# Fitting a minibinder to a winged helix-turn-helix domain

The binder covers a mostly helical surface of charged and aromatic side chains on a winged helix-turn-helix domain-containing protein from Nocardioides. It is 79 residues long and meets this target through its third and fourth helices. Every structure and outcome here comes from computation rather than measurement.

Target sequence: MLAVQDVRLDPETGQVWRGDDEIRLARKELQLLRALMARPGDIVTRGELMSEVWQTSFYTSSKTIDVHLGWLRRKLGDDPRNPTLITTHRGRGLRFETHAAGRGA

Starting binder: QSFIELFLELANNPKLRKIFRDLVKLVKKELGKKSAKEIISKISEFVEENAPIVDDIEEEELFEDMFDFFVAFVELQEQ

Computed backbone of the complex, before any changes:
Amino acid sequence: MLAVQDVRLDPETGQVWRGDDEIRLARKELQLLRALMARPGDIVTRGELMSEVWQTSFYTSSKTIDVHLGWLRRKLGDDPRNPTLITTHRGRGLRFETHAAGRGA
Amino acid sequence: QSFIELFLELANNPKLRKIFRDLVKLVKKELGKKSAKEIISKISEFVEENAPIVDDIEEEELFEDMFDFFVAFVELQEQ
Repeated sequence: MLAVQDVRLDPETGQVWRGDDEIRLARKELQLLRALMARPGDIVTRGELMSEVWQTSFYTSSKTIDVHLGWLRRKLGDDPRNPTLITTHRGRGLRFETHAAGRGA
Repeated sequence: QSFIELFLELANNPKLRKIFRDLVKLVKKELGKKSAKEIISKISEFVEENAPIVDDIEEEELFEDMFDFFVAFVELQEQ
């Protein structure tokens, strides 16, 4: 069980919760969330995310992550203008925050 | 390969097959005339307009895979 802030993810079942609410994620959204929650507080590069989540010799795209992140944030209720769960670090990657105060409470 | 798998799954989903054809038309119209960034923005707008139509998780996953395919294709055309 991965648990960071009020988000829980069961890697064996793929179930995700925000607080008491179970959140249904599409496959790529789940894999993106899992990759970030496995390294809480660390910046995960876009190259690492592409390698770990988009497992195809067919694609290459740095912008694919941003659109899937938008869908993931919407399902988690994580406001992209004031995110408390997943932050974008321009030129570096994405981070799952260990504390909601990462954006100044 | 992922493209072949995507195409085969679309064969069994007429609604998503139509969306795929509409995305092909969009990309063909803009390729060589707009930047990859501009084309990807148009793709994103199109999928956001059609996202409410797809409310089955399996259809949502296929729809998201279709988006990934078009973004990757457009980015491969750019240096």

Each trial alters the template, meaning the best design so far. Edited residues are always the binder's, and the partners they touch are the target's.

## The fourth helix and its charged neighbours

Asp65 forms salt bridges with the target's Arg27 and Lys28. What does Asp65 to Pro do to the interaction? It loosens the predicted interaction greatly, leaving no reliable pose. Proline removes the charge and probably disrupts the helix too.

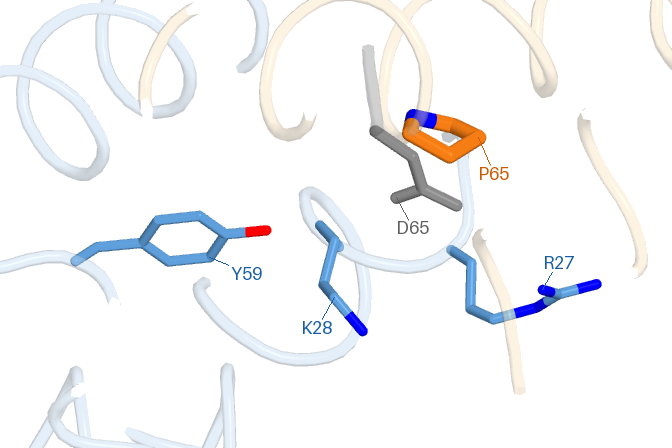
Asp65 to Pro, with the old side chain gray, the new one orange, and target residues Arg27, Lys28 and Tyr59 blue. The close-ups each come from a single predicted structure, whose polar contacts are dashed; the text counts only contacts that most of the models share.

Glu64 rests against His68 and Trp71, near the target's similarly charged Glu29. How does Glu64 to Arg compare with the template? It falls short in predicted affinity. Arginine pairs with Glu29 but also approaches Lys75, so it may simply trade one repulsion for another.

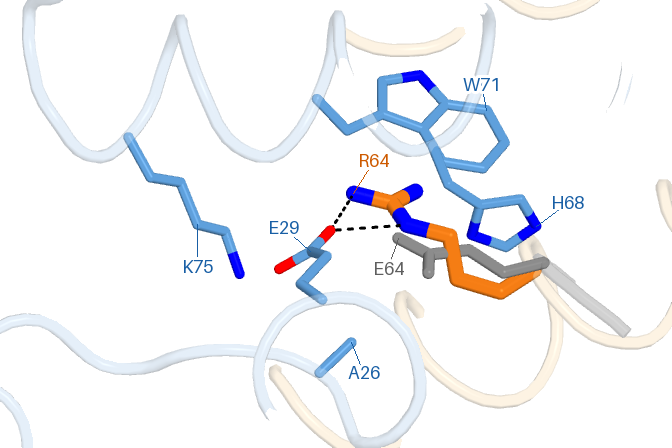
Glu64 to Arg among the target's Glu29, His68, Trp71 and Lys75.

Glu60, also near Glu29, pairs with Lys75, while Asp68 hydrogen-bonds to Trp54 and His68. Do Glu60 to Tyr and Asp68 to Ile together weaken or strengthen the association? They weaken it sharply in the prediction, and the binder's placement becomes uncertain. Losing either set of polar contacts could be responsible.

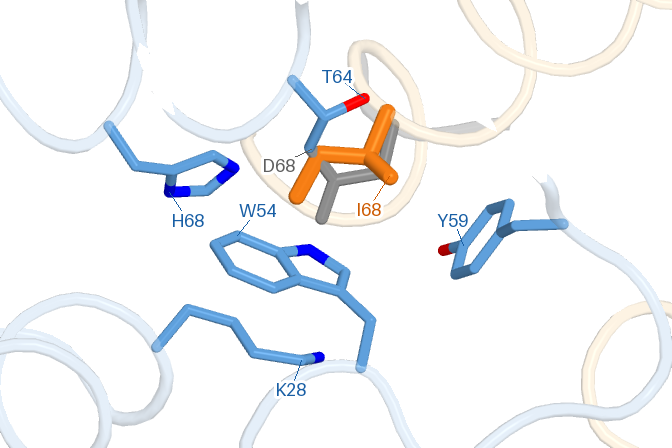
Asp68 to Ile, overlaid on the template's pose, near the target's Lys28, Trp54 and His68.

Ile57 lies against Leu25 and Ala26 in a target loop. Does Ile57 to Leu make a better or a worse binder? A better one, as modelled, and it becomes the template. Leucine touches Arg24 and Ala26, while the binder's Ser44, Phe63 and Phe67 gain contacts with Lys63, Trp71 and His68, respectively, and its Ala72 leaves Tyr59. The different branching may let the binder settle more snugly.

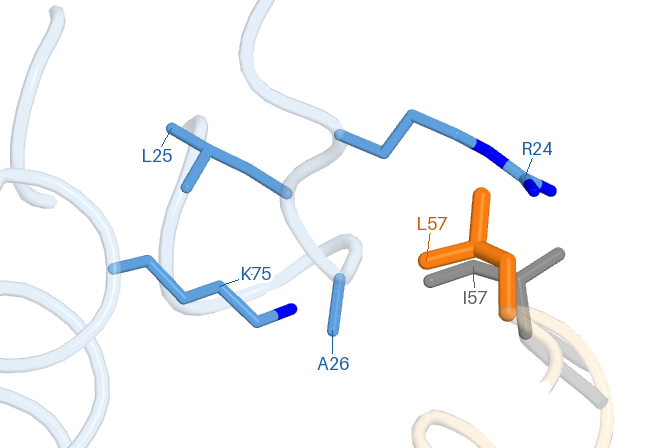
Ile57 to Leu beside the target's Arg24, Leu25 and Ala26.

Glu60 still pairs with Lys75. What happens to the interaction with Glu60 to Val alone? It is predicted to loosen greatly. Valine only grazes Ala26, and the binder's Ser44 and Phe63 lose their new contacts. This position probably needs a polar side chain long enough to reach Lys75.

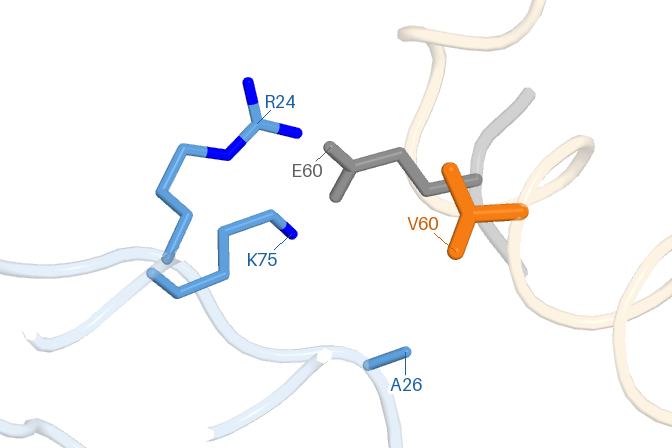
Glu60 to Val near the target's Arg24, Ala26 and Lys75.

## Around the target's His68 and Tyr59

Along the helix from the Glu60 salt bridge, Asp68 engages Lys28, Trp54 and His68, and Val71 brushes Thr64. How does a variant combining Glu60 to Phe, Asp68 to Trp and Val71 to Ala compare? Its expected affinity falls far below the template's. No dependable pose emerges, plausibly because bulky rings replace well-paired acids, though the edits cannot be judged separately.

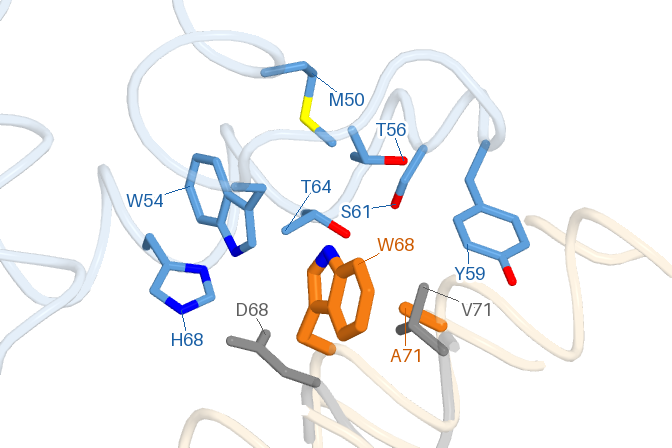
Asp68 to Trp and Val71 to Ala near the target's Trp54, Thr64 and His68.

Glu64 touches Glu29, His68 and Trp71, and Glu75 hydrogen-bonds to Thr60. Do Glu64 to Gln and Glu75 to Tyr weaken or strengthen the association? They strengthen the modelled association, and both are kept. Gln64 hydrogen-bonds to Glu29 while staying against both rings, and Tyr75 lies on Tyr59 and Ser61. Relief of charge repulsion is a likely contributor, but the tyrosine may matter too.

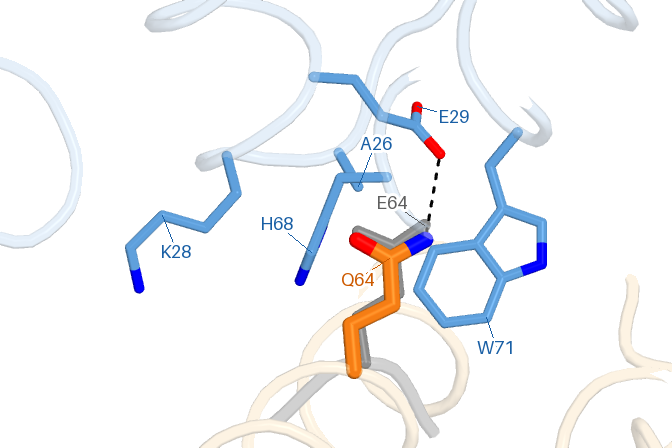
Glu64 to Gln among the target's Glu29, His68 and Trp71.

In the third helix, Ser41 grazes Lys63 and Pro52 has no lasting partner; in the fourth, Tyr75 touches Tyr59 and Ser61. Do Ser41 to Asp, Pro52 to Gly and Tyr75 to Val give a better or a worse binder? The prediction is a better one, and all three enter the template. Asp41 forms a salt bridge with Lys63, and Val75 retains the Tyr59 contact. The new charge pair could explain the gain, although it is never tested alone.

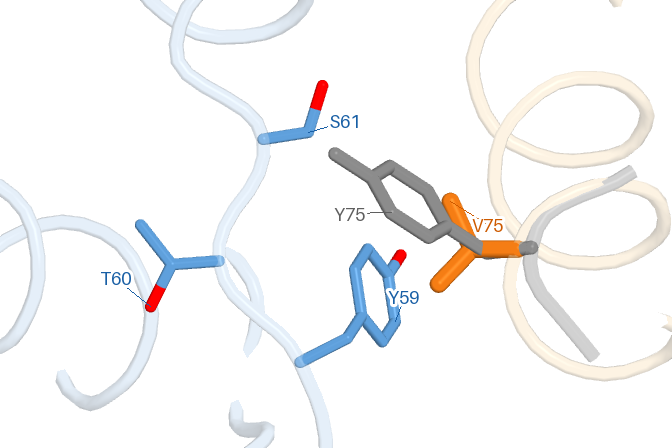
Tyr75 to Val beside the target's Tyr59, Thr60 and Ser61.

Lys37 makes no regular contact, whereas Asp68 holds Lys28, Trp54 and His68. What do Lys37 to Asp and Asp68 to Glu do to the interaction? They loosen it, as computed. Asp37 touches Lys63, and Glu68 keeps the hydrogen bonds but loses the Lys28 salt bridge. The longer acid may fit less well here.

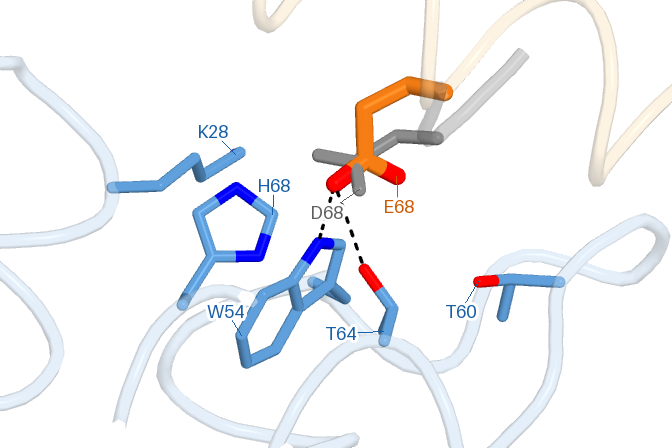
Asp68 to Glu near the target's Lys28, Trp54 and His68.

## The target helix from Lys63 to Trp71

Glu48 hydrogen-bonds to Trp71, and Gln77 has no consistent partner. How does the variant with Glu48 to Arg and Gln77 to Leu compare? It closely matches the template in predicted affinity and is not adopted. Neither new residue holds a contact, suggesting that this hydrogen bond is dispensable.

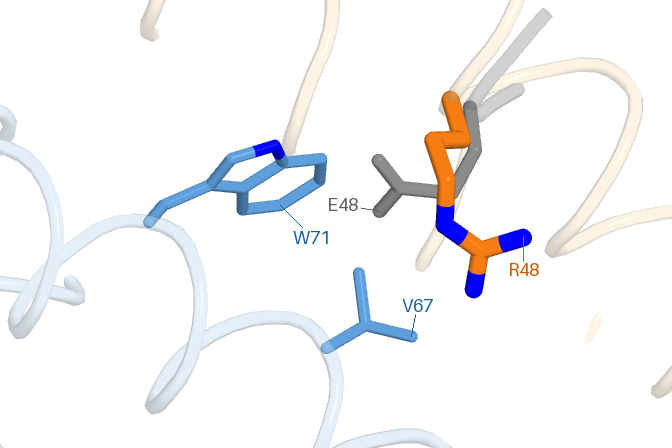
Glu48 to Arg near the target's Val67 and Trp71.

Ile40 touches Lys63, Leu57 touches Ala26, and Phe67 nestles among Thr64, Val67, His68 and Trp71. Do Ile40 to Val, Leu57 to Trp and Phe67 to Leu weaken or strengthen the association? They are predicted to weaken it greatly. Val40 skims Val67, Trp57 meets Arg24, Leu67 keeps only Trp71, and the binder's Asp41 loses its salt bridge. Reduced central packing is one plausible cause among several.

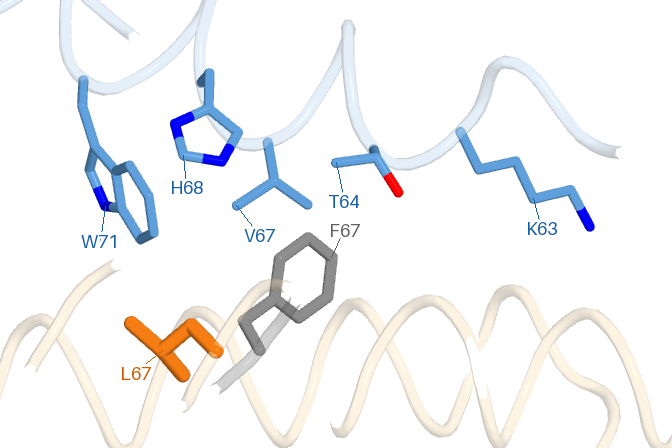
Phe67 to Leu among the target's Thr64, Val67, His68 and Trp71.

Ser44 leans on Lys63, and Gln64 bonds to Glu29 beside His68 and Trp71. Is the binder better or worse with Ser44 to Glu and Gln64 to Tyr? Far worse, by prediction. Tyrosine might crowd the target's rings, but there is no trustworthy pose to show the cause.

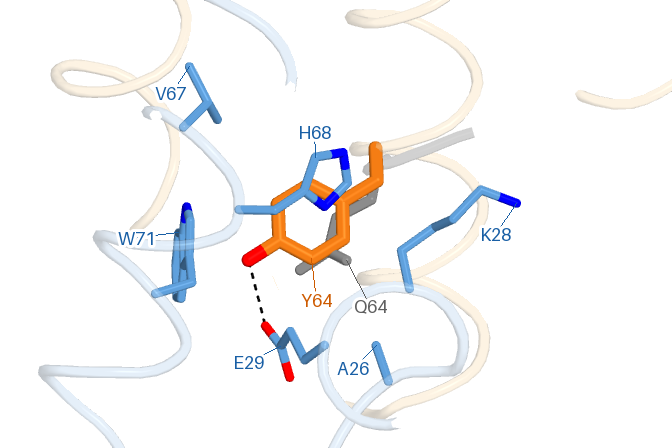
Gln64 to Tyr near the target's Glu29, His68 and Trp71.

## The polar contacts along the fourth helix

Glu48 bonds to Trp71, while Glu61 touches Ala26 and grips both the backbone and side chain of Arg27. Where do Glu48 to Lys and Glu61 to Asp leave the affinity? The prediction is about level with the template, which stays. Lys48 only brushes Val67, but Asp61 preserves the backbone hydrogen bond and salt bridge, so a shorter acid seems sufficient.

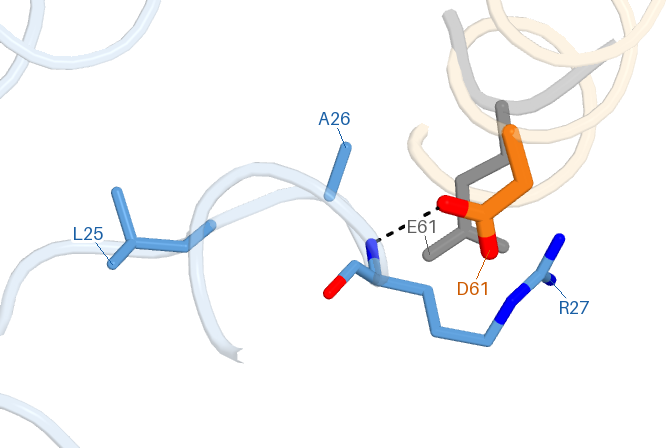
Glu61 to Asp beside the target's Leu25, Ala26 and Arg27.

Lys37 lacks a steady partner, Glu60 pairs with Lys75, and Ala72 touches Tyr59. What do Lys37 to Asp, Glu60 to Gln and Ala72 to Gln do to the interaction? Nothing notable: the computed interaction holds, and the template is unchanged. Asp37 remains unengaged, Gln72 keeps Tyr59, and Gln60 hydrogen-bonds to Lys75. A neutral polar link can apparently stand in for that salt bridge.

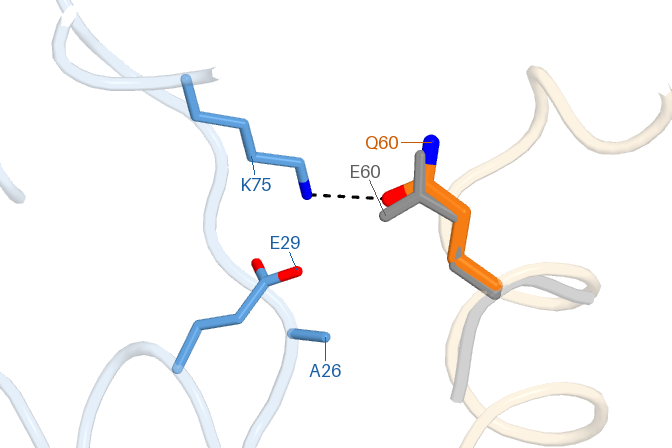
Glu60 to Gln near the target's Ala26, Glu29 and Lys75.

Gln1, at the binder's tip, touches Arg27; Ile40 touches Lys63; and Asp68 holds Lys28, Trp54 and His68. Do Gln1 to Ile, Ile40 to Gln and Asp68 to Tyr weaken or strengthen the association? They weaken the modelled association severely. Ile1 disengages, Gln40 stays on Lys63, and Tyr68 lies against Trp54 and Thr64. That packing may be a poor substitute for aspartate's polar network.

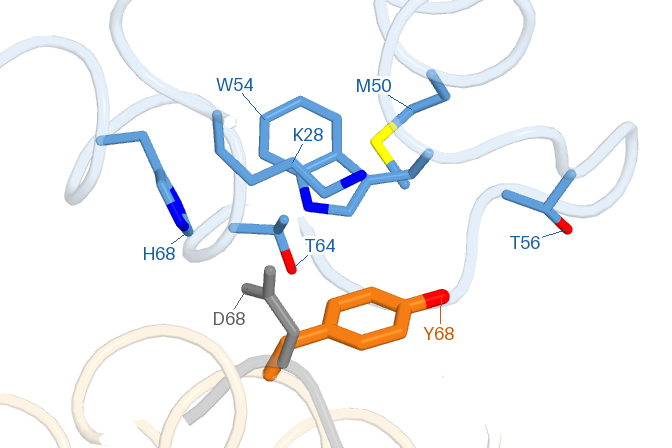
Asp68 to Tyr near the target's Lys28, Trp54, Thr64 and His68.

Val47 rests on Trp71, Asp65 pairs with Arg27 and Lys28, and Val71 skims Ser61 and Thr64. Do Val47 to Ala, Asp65 to Asn and Val71 to Thr make a better or a worse binder? A much worse one is predicted. Thr71 gains a hydrogen bond to Thr64, but Ala47 scarcely reaches Trp71, Asn65 has no salt bridges, and the binder's Asp68 loses its own with Lys28. Lost charge pairing probably contributes, perhaps alongside thinner packing.

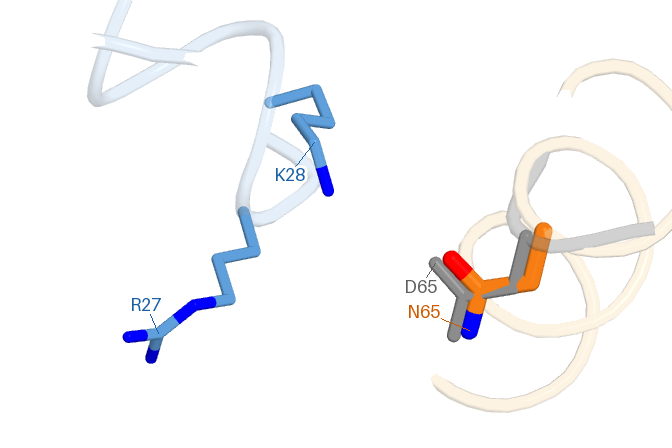
Asp65 to Asn beside the target's Arg27 and Lys28.

## The whole interface

The best design carries Ser41 to Asp, Pro52 to Gly, Ile57 to Leu, Glu64 to Gln and Glu75 to Val. Its interface is confidently modelled, and it is predicted to bind far better than the starting design.

Final binder: QSFIELFLELANNPKLRKIFRDLVKLVKKELGKKSAKEIIDKISEFVEENAGIVDDLEEEELFQDMFDFFVAFVVLQEQ

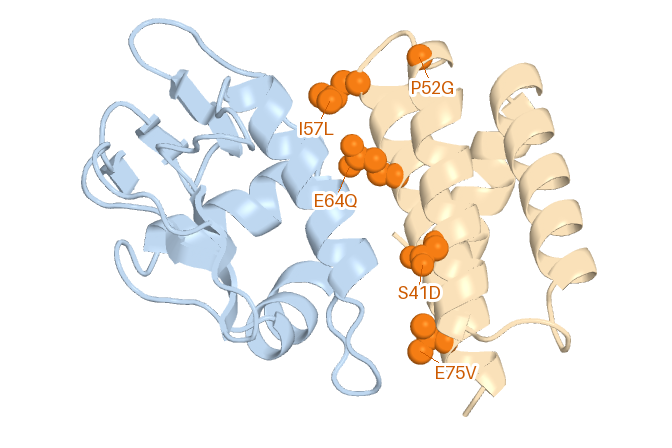
The final complex, with the target pale blue, the binder pale orange, and side chains that differ from the start as orange spheres.

So what does this target want? The predictions favor acids at binder positions 61, 65 and 68, facing the target's Arg27 and Lys28. Either acid seems to serve at 61, while aspartate looks best at 68, where it also bonds to Trp54 and His68. They favor a long polar side chain at 60 to reach Lys75, and leucine at 57 against the target loop. With less certainty, since these were changed in combination, they favor glutamine at 64 beside Glu29, aspartate at 41 opposite Lys63, and phenylalanine at 67 against the target helix.

In the binder, the predictions argue against proline at 65, valine at 60 and arginine at 64. More tentatively, they discourage neutralizing 65, shrinking 67, or putting large hydrophobic side chains at 60, 64 or 68.